# Reshaping a minibinder for NADH-quinone oxidoreductase subunit C

The starting design is an 82-residue minibinder that lays three helices and a loop against NADH-quinone oxidoreductase subunit C from Clostridia. All structures and outcomes here are computed predictions, untested by experiment.

Target: MSPGELVKGLKHHFGDAVVPVQETPDLVVEIPGERLLEVAVYLRDTPGYHFNFLVFITAVDRVDFLEVVYGLRSLEEKHSLILKVKTTATAPAVPSVTSVWPAADWDERETFDLFGVLFTGHPNLKRILLPDDWEGHPLLKSYPVNKRPVLEV

Starting binder: MSSEEIRRLIKEAKERVRQIRELFPSDEEVYQILEFKPALRLARLFGPGAPMEAAQRLYRAFVNEKPEEEIFEILEELFEER

Predicted structure:
Amino acid sequence: MSPGELVKGLKHHFGDAVVPVQETPDLVVEIPGERLLEVAVYLRDTPGYHFNFLVFITAVDRVDFLEVVYGLRSLEEKHSLILKVKTTATAPAVPSVTSVWPAADWDERETFDLFGVLFTGHPNLKRILLPDDWEGHPLLKSYPVNKRPVLEV
Amino acid sequence: MSSEEIRRLIKEAKERVRQIRELFPSDEEVYQILEFKPALRLARLFGPGAPMEAAQRLYRAFVNEKPEEEIFEILEELFEER
Repeated sequence: MSPGELVKGLKHHFGDAVVPVQETPDLVVEIPGERLLEVAVYLRDTPGYHFNFLVFITAVDRVDFLEVVYGLRSLEEKHSLILKVKTTATAPAVPSVTSVWPAADWDERETFDLFGVLFTGHPNLKRILLPDDWEGHPLLKSYPVNKRPVLEV
Repeated sequence: MSSEEIRRLIKEAKERVRQIRELFPSDEEVYQILEFKPALRLARLFGPGAPMEAAQRLYRAFVNEKPEEEIFEILEELFEER
């Protein structure tokens, strides 16, 4: 399906919960966290969508909020989608998608580790990249400047 | 771990980021984070000392597309500095 066709189907099924951000060069769609699991199942199972490959999960610190970002691909349909979910900066949480894509397990742990996003329902949400006794989440922009990695070269 | 296994891990990390950029060309801040993850993973493999500083060095090598040999030399230095 084309990006426009994918968006039309999503809006038809989920209405105003689906906020198209852009169609090119990537299709980017924003949804509320409370609709994440049902949208994820729809994207995975719906004919013509078949998003069966979770490529990545990360977050981006937008200062006033965190944005959880899902890179999705259909191996069969050969199309890609970026799904974005906003969450609060002070208590960041979204539902775990490990029930939809088991491959989400480690990516959610990495995102928790680096950004502090709670993935509710994750079977074992623990640090995986940093030592267990590490204090804080180093990719947050509120993390101490002298300890924060410089990624904006 | 053998030098060949280390070189394979470096190659796999670089290839993964390249593939993601091809599939999702538009969000540079996302790429910066996705490039940092394998750098941190490699830094943790070879030295628990200052993993964030080590990850920073490796990250710069990845984003500047340094050859595998140069990245391997950085890892050897980090291993010796512990």

The binder's loop sets Phe24 among target Val55, Phe56 and Ile82. Helix 2 combines hydrophobic packing with salt bridges, while helix 3 meets target Trp134 and Leu151. Each round makes swaps in the parent, the best design so far.

## Round 1: L23N and M52G

After these swaps, does the binder bind more or less avidly?

Result: Far less avidly, the prediction suggests, so the parent stays. Binder Leu23 packs against target Arg73, and Met52 against target Trp134, Pro138 and Pro149. Both swaps remove hydrophobic surface, a plausible cause, but the variant cannot be placed reliably.

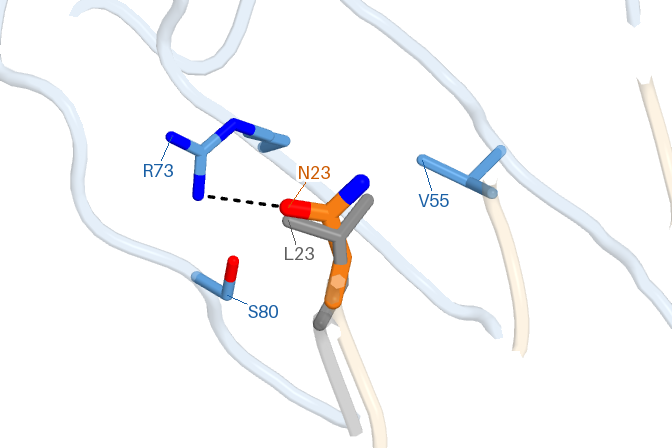
L23N beside target Val55, Arg73 and Ser80, with the old side chain gray, the new orange and target residues blue. In every panel, a dashed line is a polar contact in that particular model; a bond that most other predictions lack is treated as absent in the text.

## Round 2: V30I and R44K

Is this variant predicted to improve on the parent?

Result: No, roughly equal, and neither swap is kept. In helix 2, Ile30 preserves valine's packing against target Phe56 and Val69. Lys44 hydrogen-bonds to the target backbone at Ile128 instead of Leu129 and leaves Pro131.

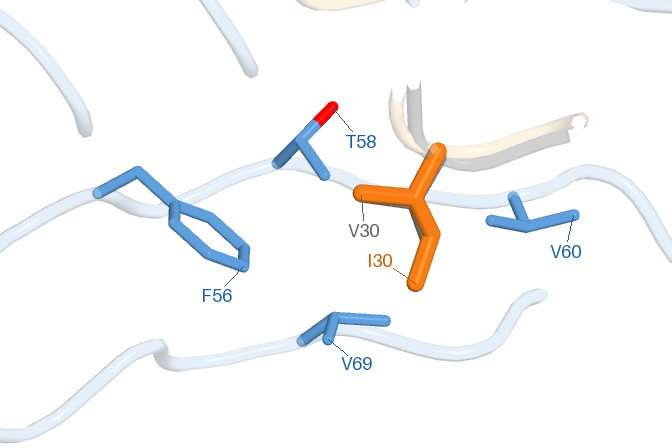
V30I beside target Phe56 and Val69.

## Round 3: P25S and Q32N

Does this variant gain or lose affinity?

Result: Neither; predicted affinity is about unchanged, and the parent stays. Binder Ser25 trades proline's packing for a backbone hydrogen bond to target Asp26. Binder Asn32, a shorter amide, still bonds to the backbone of target Leu151.

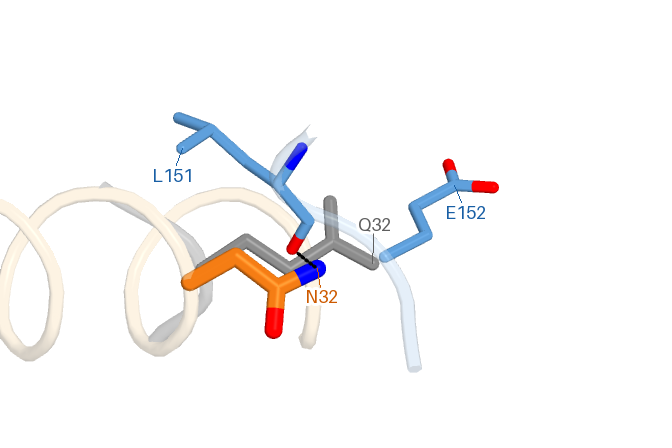
Q32N beside target Leu151 and Glu152.

## Round 4: D27H and M52L

Is binding more or less avid after these swaps?

Result: More avid, by prediction, and both carry forward. In the loop, His27 exchanges salt bridges with target Arg62 and Lys84 for a hydrogen bond to Asp26 and packing against Ile82. Binder Leu52 keeps target Trp134 and Pro138, reaching Tyr143 instead of Pro149. Better packing at either site could explain the gain.

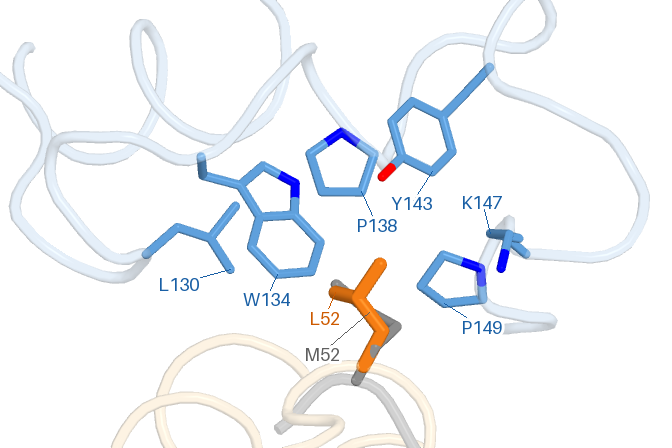
M52L beside target Trp134, Pro138 and Tyr143.

## Round 5: I20L and E29I

Should we expect an improvement on the parent?

Result: No, a large predicted step backward. In helix 1, Leu20 only grazes target Val55 and Phe56, where isoleucine nestles. Binder Ile29 meets target Val60 but forfeits the salt bridge to Arg62. Shape, charge or both may matter.

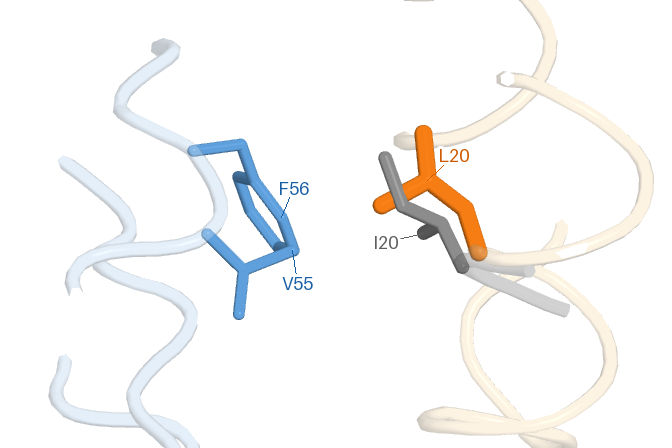
I20L beside target Val55 and Phe56.

## Round 6: L23Y and Q32E

Is affinity gained or lost?

Result: The variant loses predicted affinity. Binder Tyr23 keeps target Arg73 and adds Phe53, Val55 and Ser80, while binder Glu32 stays against target Leu151. These contacts do not explain the decline, though binder Ile20 and Pro25 lose packing nearby.

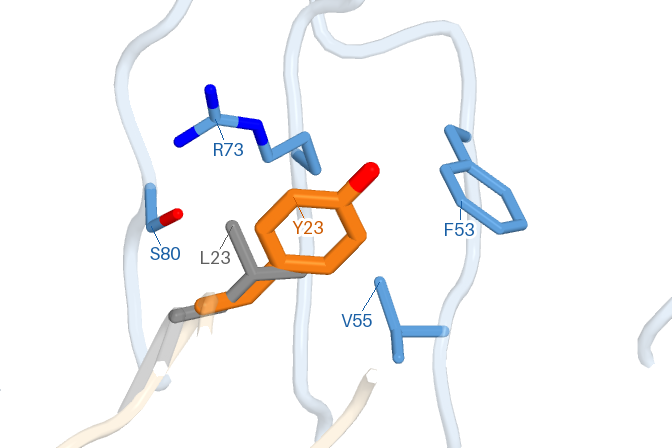
L23Y beside target Phe53, Val55 and Arg73.

## Round 7: F24S and F36H

Does the binder now hold on more or less avidly?

Result: Far less avidly, as modelled. Binder Phe24 fills the patch around target Phe56, and binder Phe36 lies against target Leu139, Pro149 and Leu151. Polar replacements probably suit these oily surfaces poorly, although no dependable pose emerges to show it.

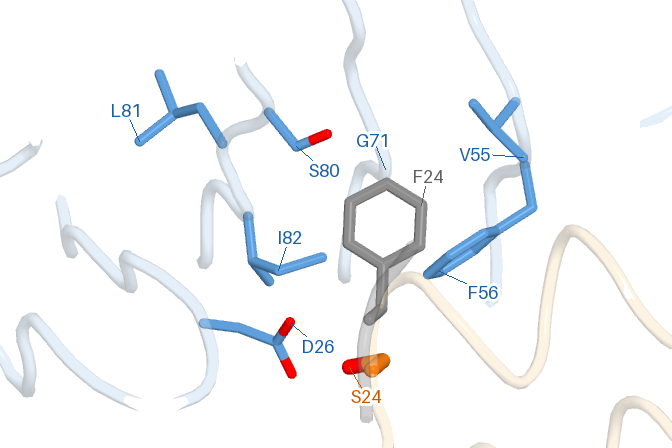
F24S beside target Val55, Phe56 and Ile82.

## Round 8: S26T and R60L

Is this pair predicted to be an improvement?

Result: No, roughly equal, so the parent stands. Binder Thr26 retains a hydroxyl and the hydrogen bonds to target Gln22 and Asp26. In helix 3, Arg60 merely brushes target Val150, and Leu60 makes no lasting contact.

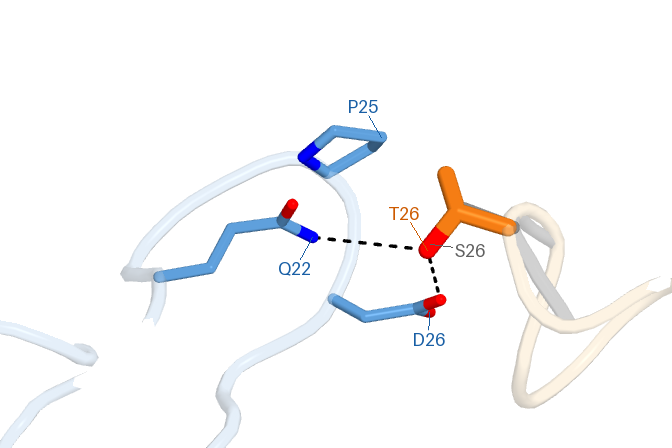
S26T beside target Gln22, Pro25 and Asp26.

## Round 9: F24D and Y59F

Does affinity rise or fall?

Result: Computed affinity falls sharply. Binder Asp24 leaves the hydrophobic patch for target Pro25, near the like-charged Asp26. Binder Phe59 still touches target Leu151 but lacks the hydroxyl that bonds to its backbone. Both changes may contribute.

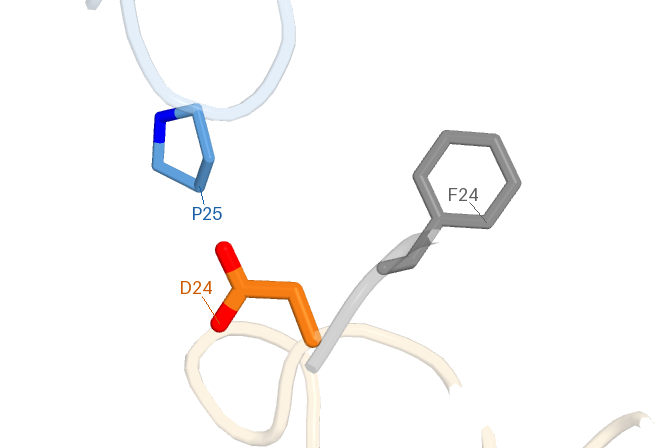
F24D beside target Pro25, with the old binder laid onto the new pose.

## Round 10: R16K and E29I

Do these swaps make binding more or less avid?

Result: Less avid, the prediction suggests. In helix 1, Lys16 keeps the bond to target Val55's backbone but loses arginine's salt bridge to Asp107. Binder Ile29 again trades target Arg62 for Val60. Lost charge pairing is a likely cost.

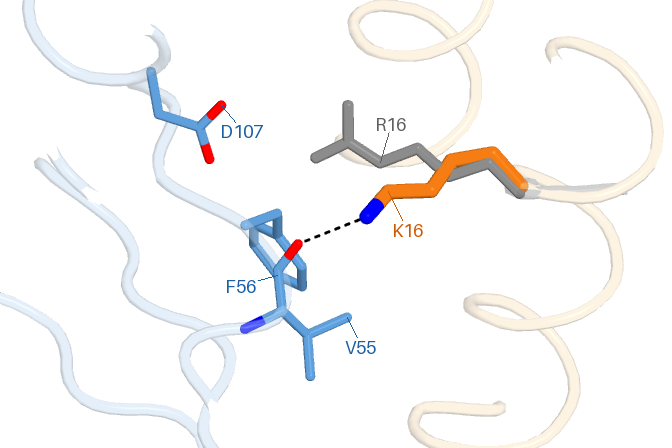
R16K beside target Val55, Phe56 and Asp107.

## Round 11: L34A and P38T

Is this variant expected to outdo the parent?

Result: Yes, a predicted improvement, and both swaps carry forward. Binder Ala34 gives up leucine's contact with target Phe56, and binder position 38 has no consistent contact before or after. The contacts do not explain the gain. Replacing proline might steady helix 2, but neither swap is tested alone.

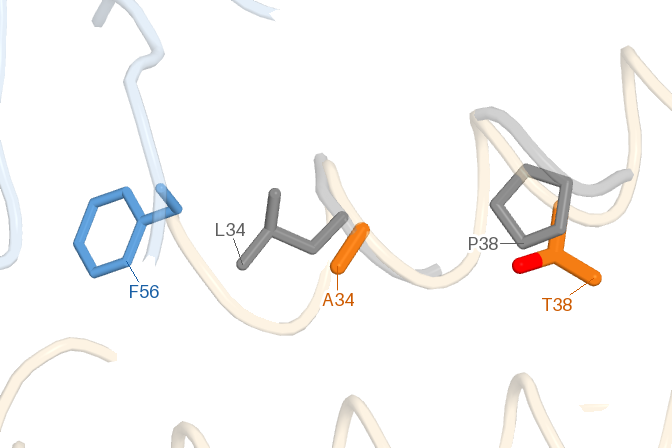
L34A and P38T with target Phe56.

## Round 12: L40F and L52F

Does this variant gain or lose affinity?

Result: It loses heavily in predicted affinity. Binder Phe40 adds target Leu114 to Leu129 and Leu130. Binder Phe52 gains target Leu130, Arg148 and Pro149 but drops Tyr143. The rings may displace their neighbours, since binder Ile33 parts from target Leu139.

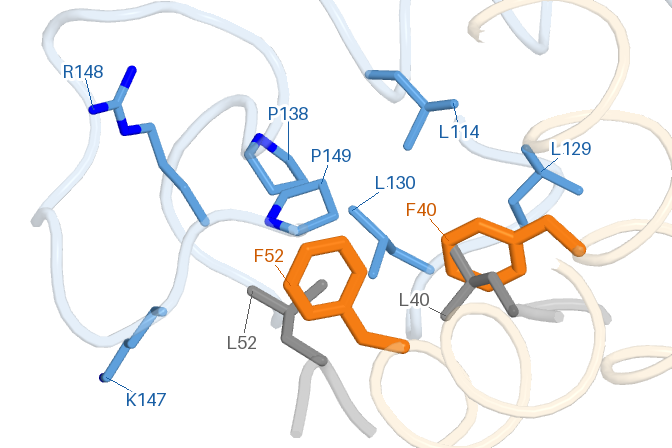
L40F and L52F beside target Leu114, Leu130 and Pro138.

## Round 13: R44L and L52V

Is the target bound more or less avidly?

Result: Apparently neither; modelled binding looks unchanged, and the parent stays. Binder Leu44 loses the hydrogen bond to target Leu129, suggesting it is dispensable. Binder Val52 keeps hydrophobic contact with target Trp134 and Pro138, exchanging Tyr143 for Pro149.

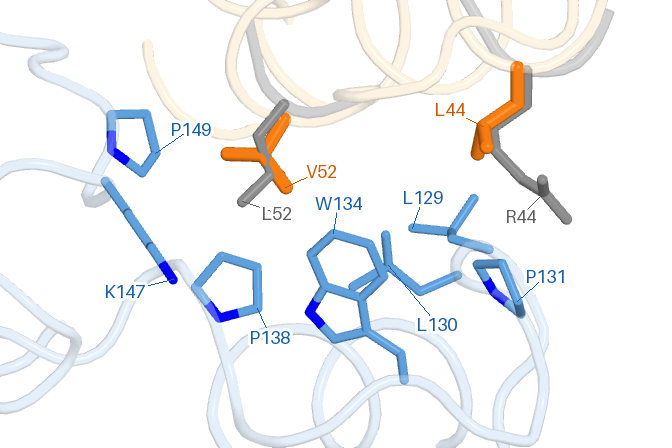
R44L and L52V beside target Leu129, Trp134 and Pro138.

## Round 14: I33S and R44T

Do the predictions favor this variant over the parent?

Result: No, a step backward. Binder Ser33 hydrogen-bonds to target Thr58 and Ala59 and keeps Phe115, but leaves Leu139. Binder Thr44 touches target Leu129 without bonding, and binder Lys37 loses its salt bridge. The new polar contacts seem insufficient compensation.

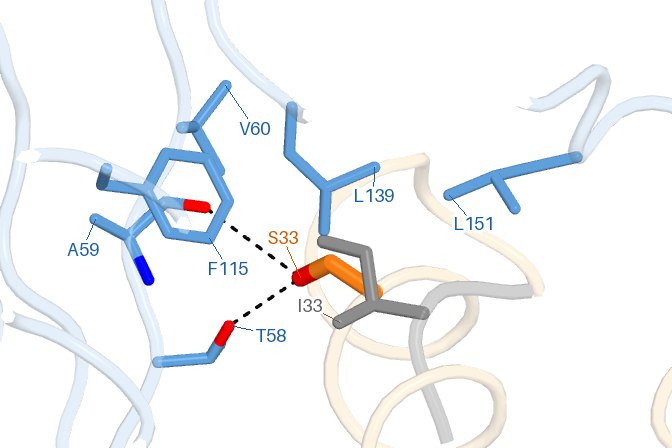
I33S beside target Thr58, Ala59, Phe115 and Leu139.

## Round 15: L52F and Q56F

Is affinity gained or lost here?

Result: Much predicted affinity is lost. Binder Phe52 shifts from target Trp134 and Tyr143 toward Leu130 and Pro149. At binder position 56, phenylalanine abandons glutamine's packing and hydrogen bond with target Val150. Helix 3 may fit poorly with this added bulk.

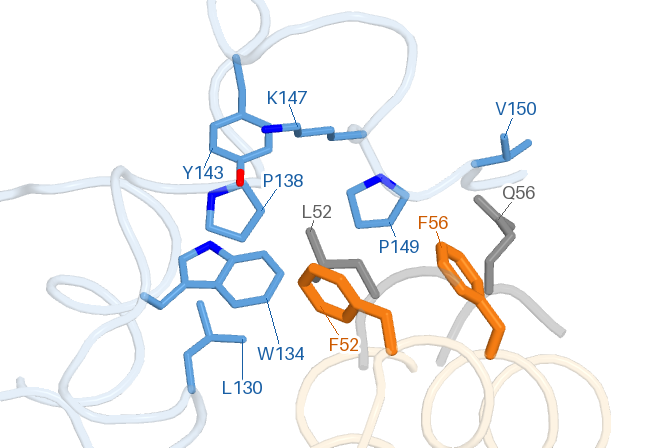
L52F and Q56F beside target Trp134, Pro138 and Val150.

## Round 16: F36V and R44Y

After these swaps, is binding more or less avid?

Result: Far less avid, as computed. Binder Val36 reaches target Leu139 but no longer Pro149 or Leu151. Binder Tyr44 only skims target Leu129. Because round 13 tolerates losing Arg44, the missing ring at position 36 is the likelier cause.

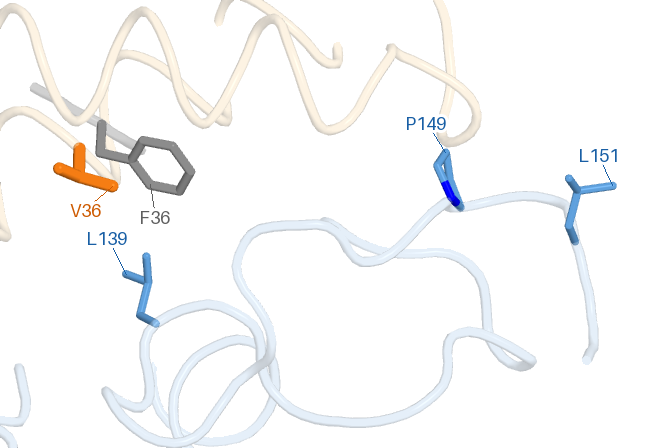
F36V beside target Leu139, Pro149 and Leu151.

## Round 17: F24V and L40I

Is this variant a predicted improvement?

Result: No, a step backward. Binder Val24 retains only target Phe56 and Ile82 from phenylalanine's broad patch. Binder Ile40 preserves contact with target Leu129 and Leu130, so the smaller side chain at 24 is the probable culprit.

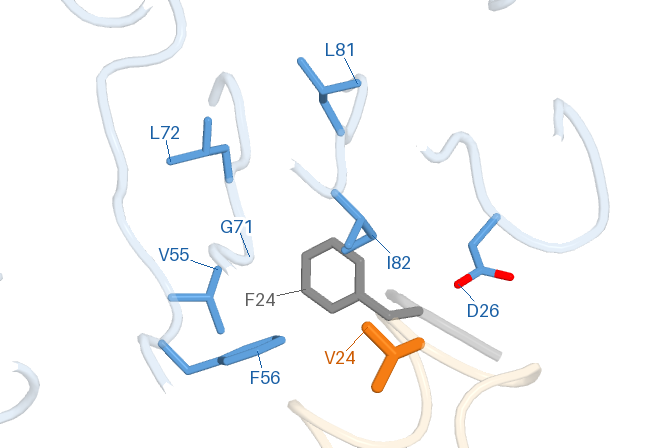
F24V beside target Val55, Phe56 and Ile82.

## What the target wants

The best design comes from round 11. It carries D27H, L34A, P38T and M52L and is predicted to be far better than the start.

Final binder: MSSEEIRRLIKEAKERVRQIRELFPSHEEVYQIAEFKTALRLARLFGPGAPLEAAQRLYRAFVNEKPEEEIFEILEELFEER

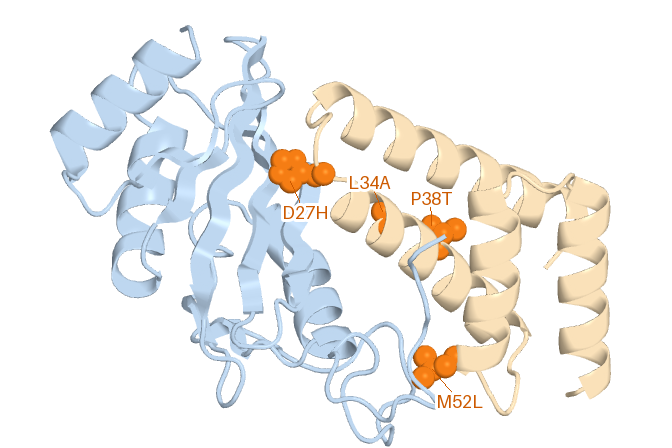
The final complex, target pale blue and binder pale orange, with side chains that differ from the start as orange spheres.

Swaps come in pairs, so lessons about single positions are inferences. The predictions favor aromatic anchors at binder Phe24 and Phe36, facing the patches around target Phe56 and Leu139, supported by aliphatic binder residues Ile20, Leu23, Ile33 and Leu40. Binder position 52 suits a modest hydrophobic side chain, such as leucine or valine, against target Trp134.

Around this core, they favor keeping binder Arg16 and pairing binder Glu29 with target Arg62, and binder Lys37 with target Glu110. Binder Gln56 and Tyr59 supply hydrogen bonds to the target backbone, while binder positions 26, 30 and 44 accept some variation.

The predictions disfavor small or polar replacements for the anchors, extra aromatic bulk at binder positions 23, 40, 52 and 56, and giving up salt bridges for added packing.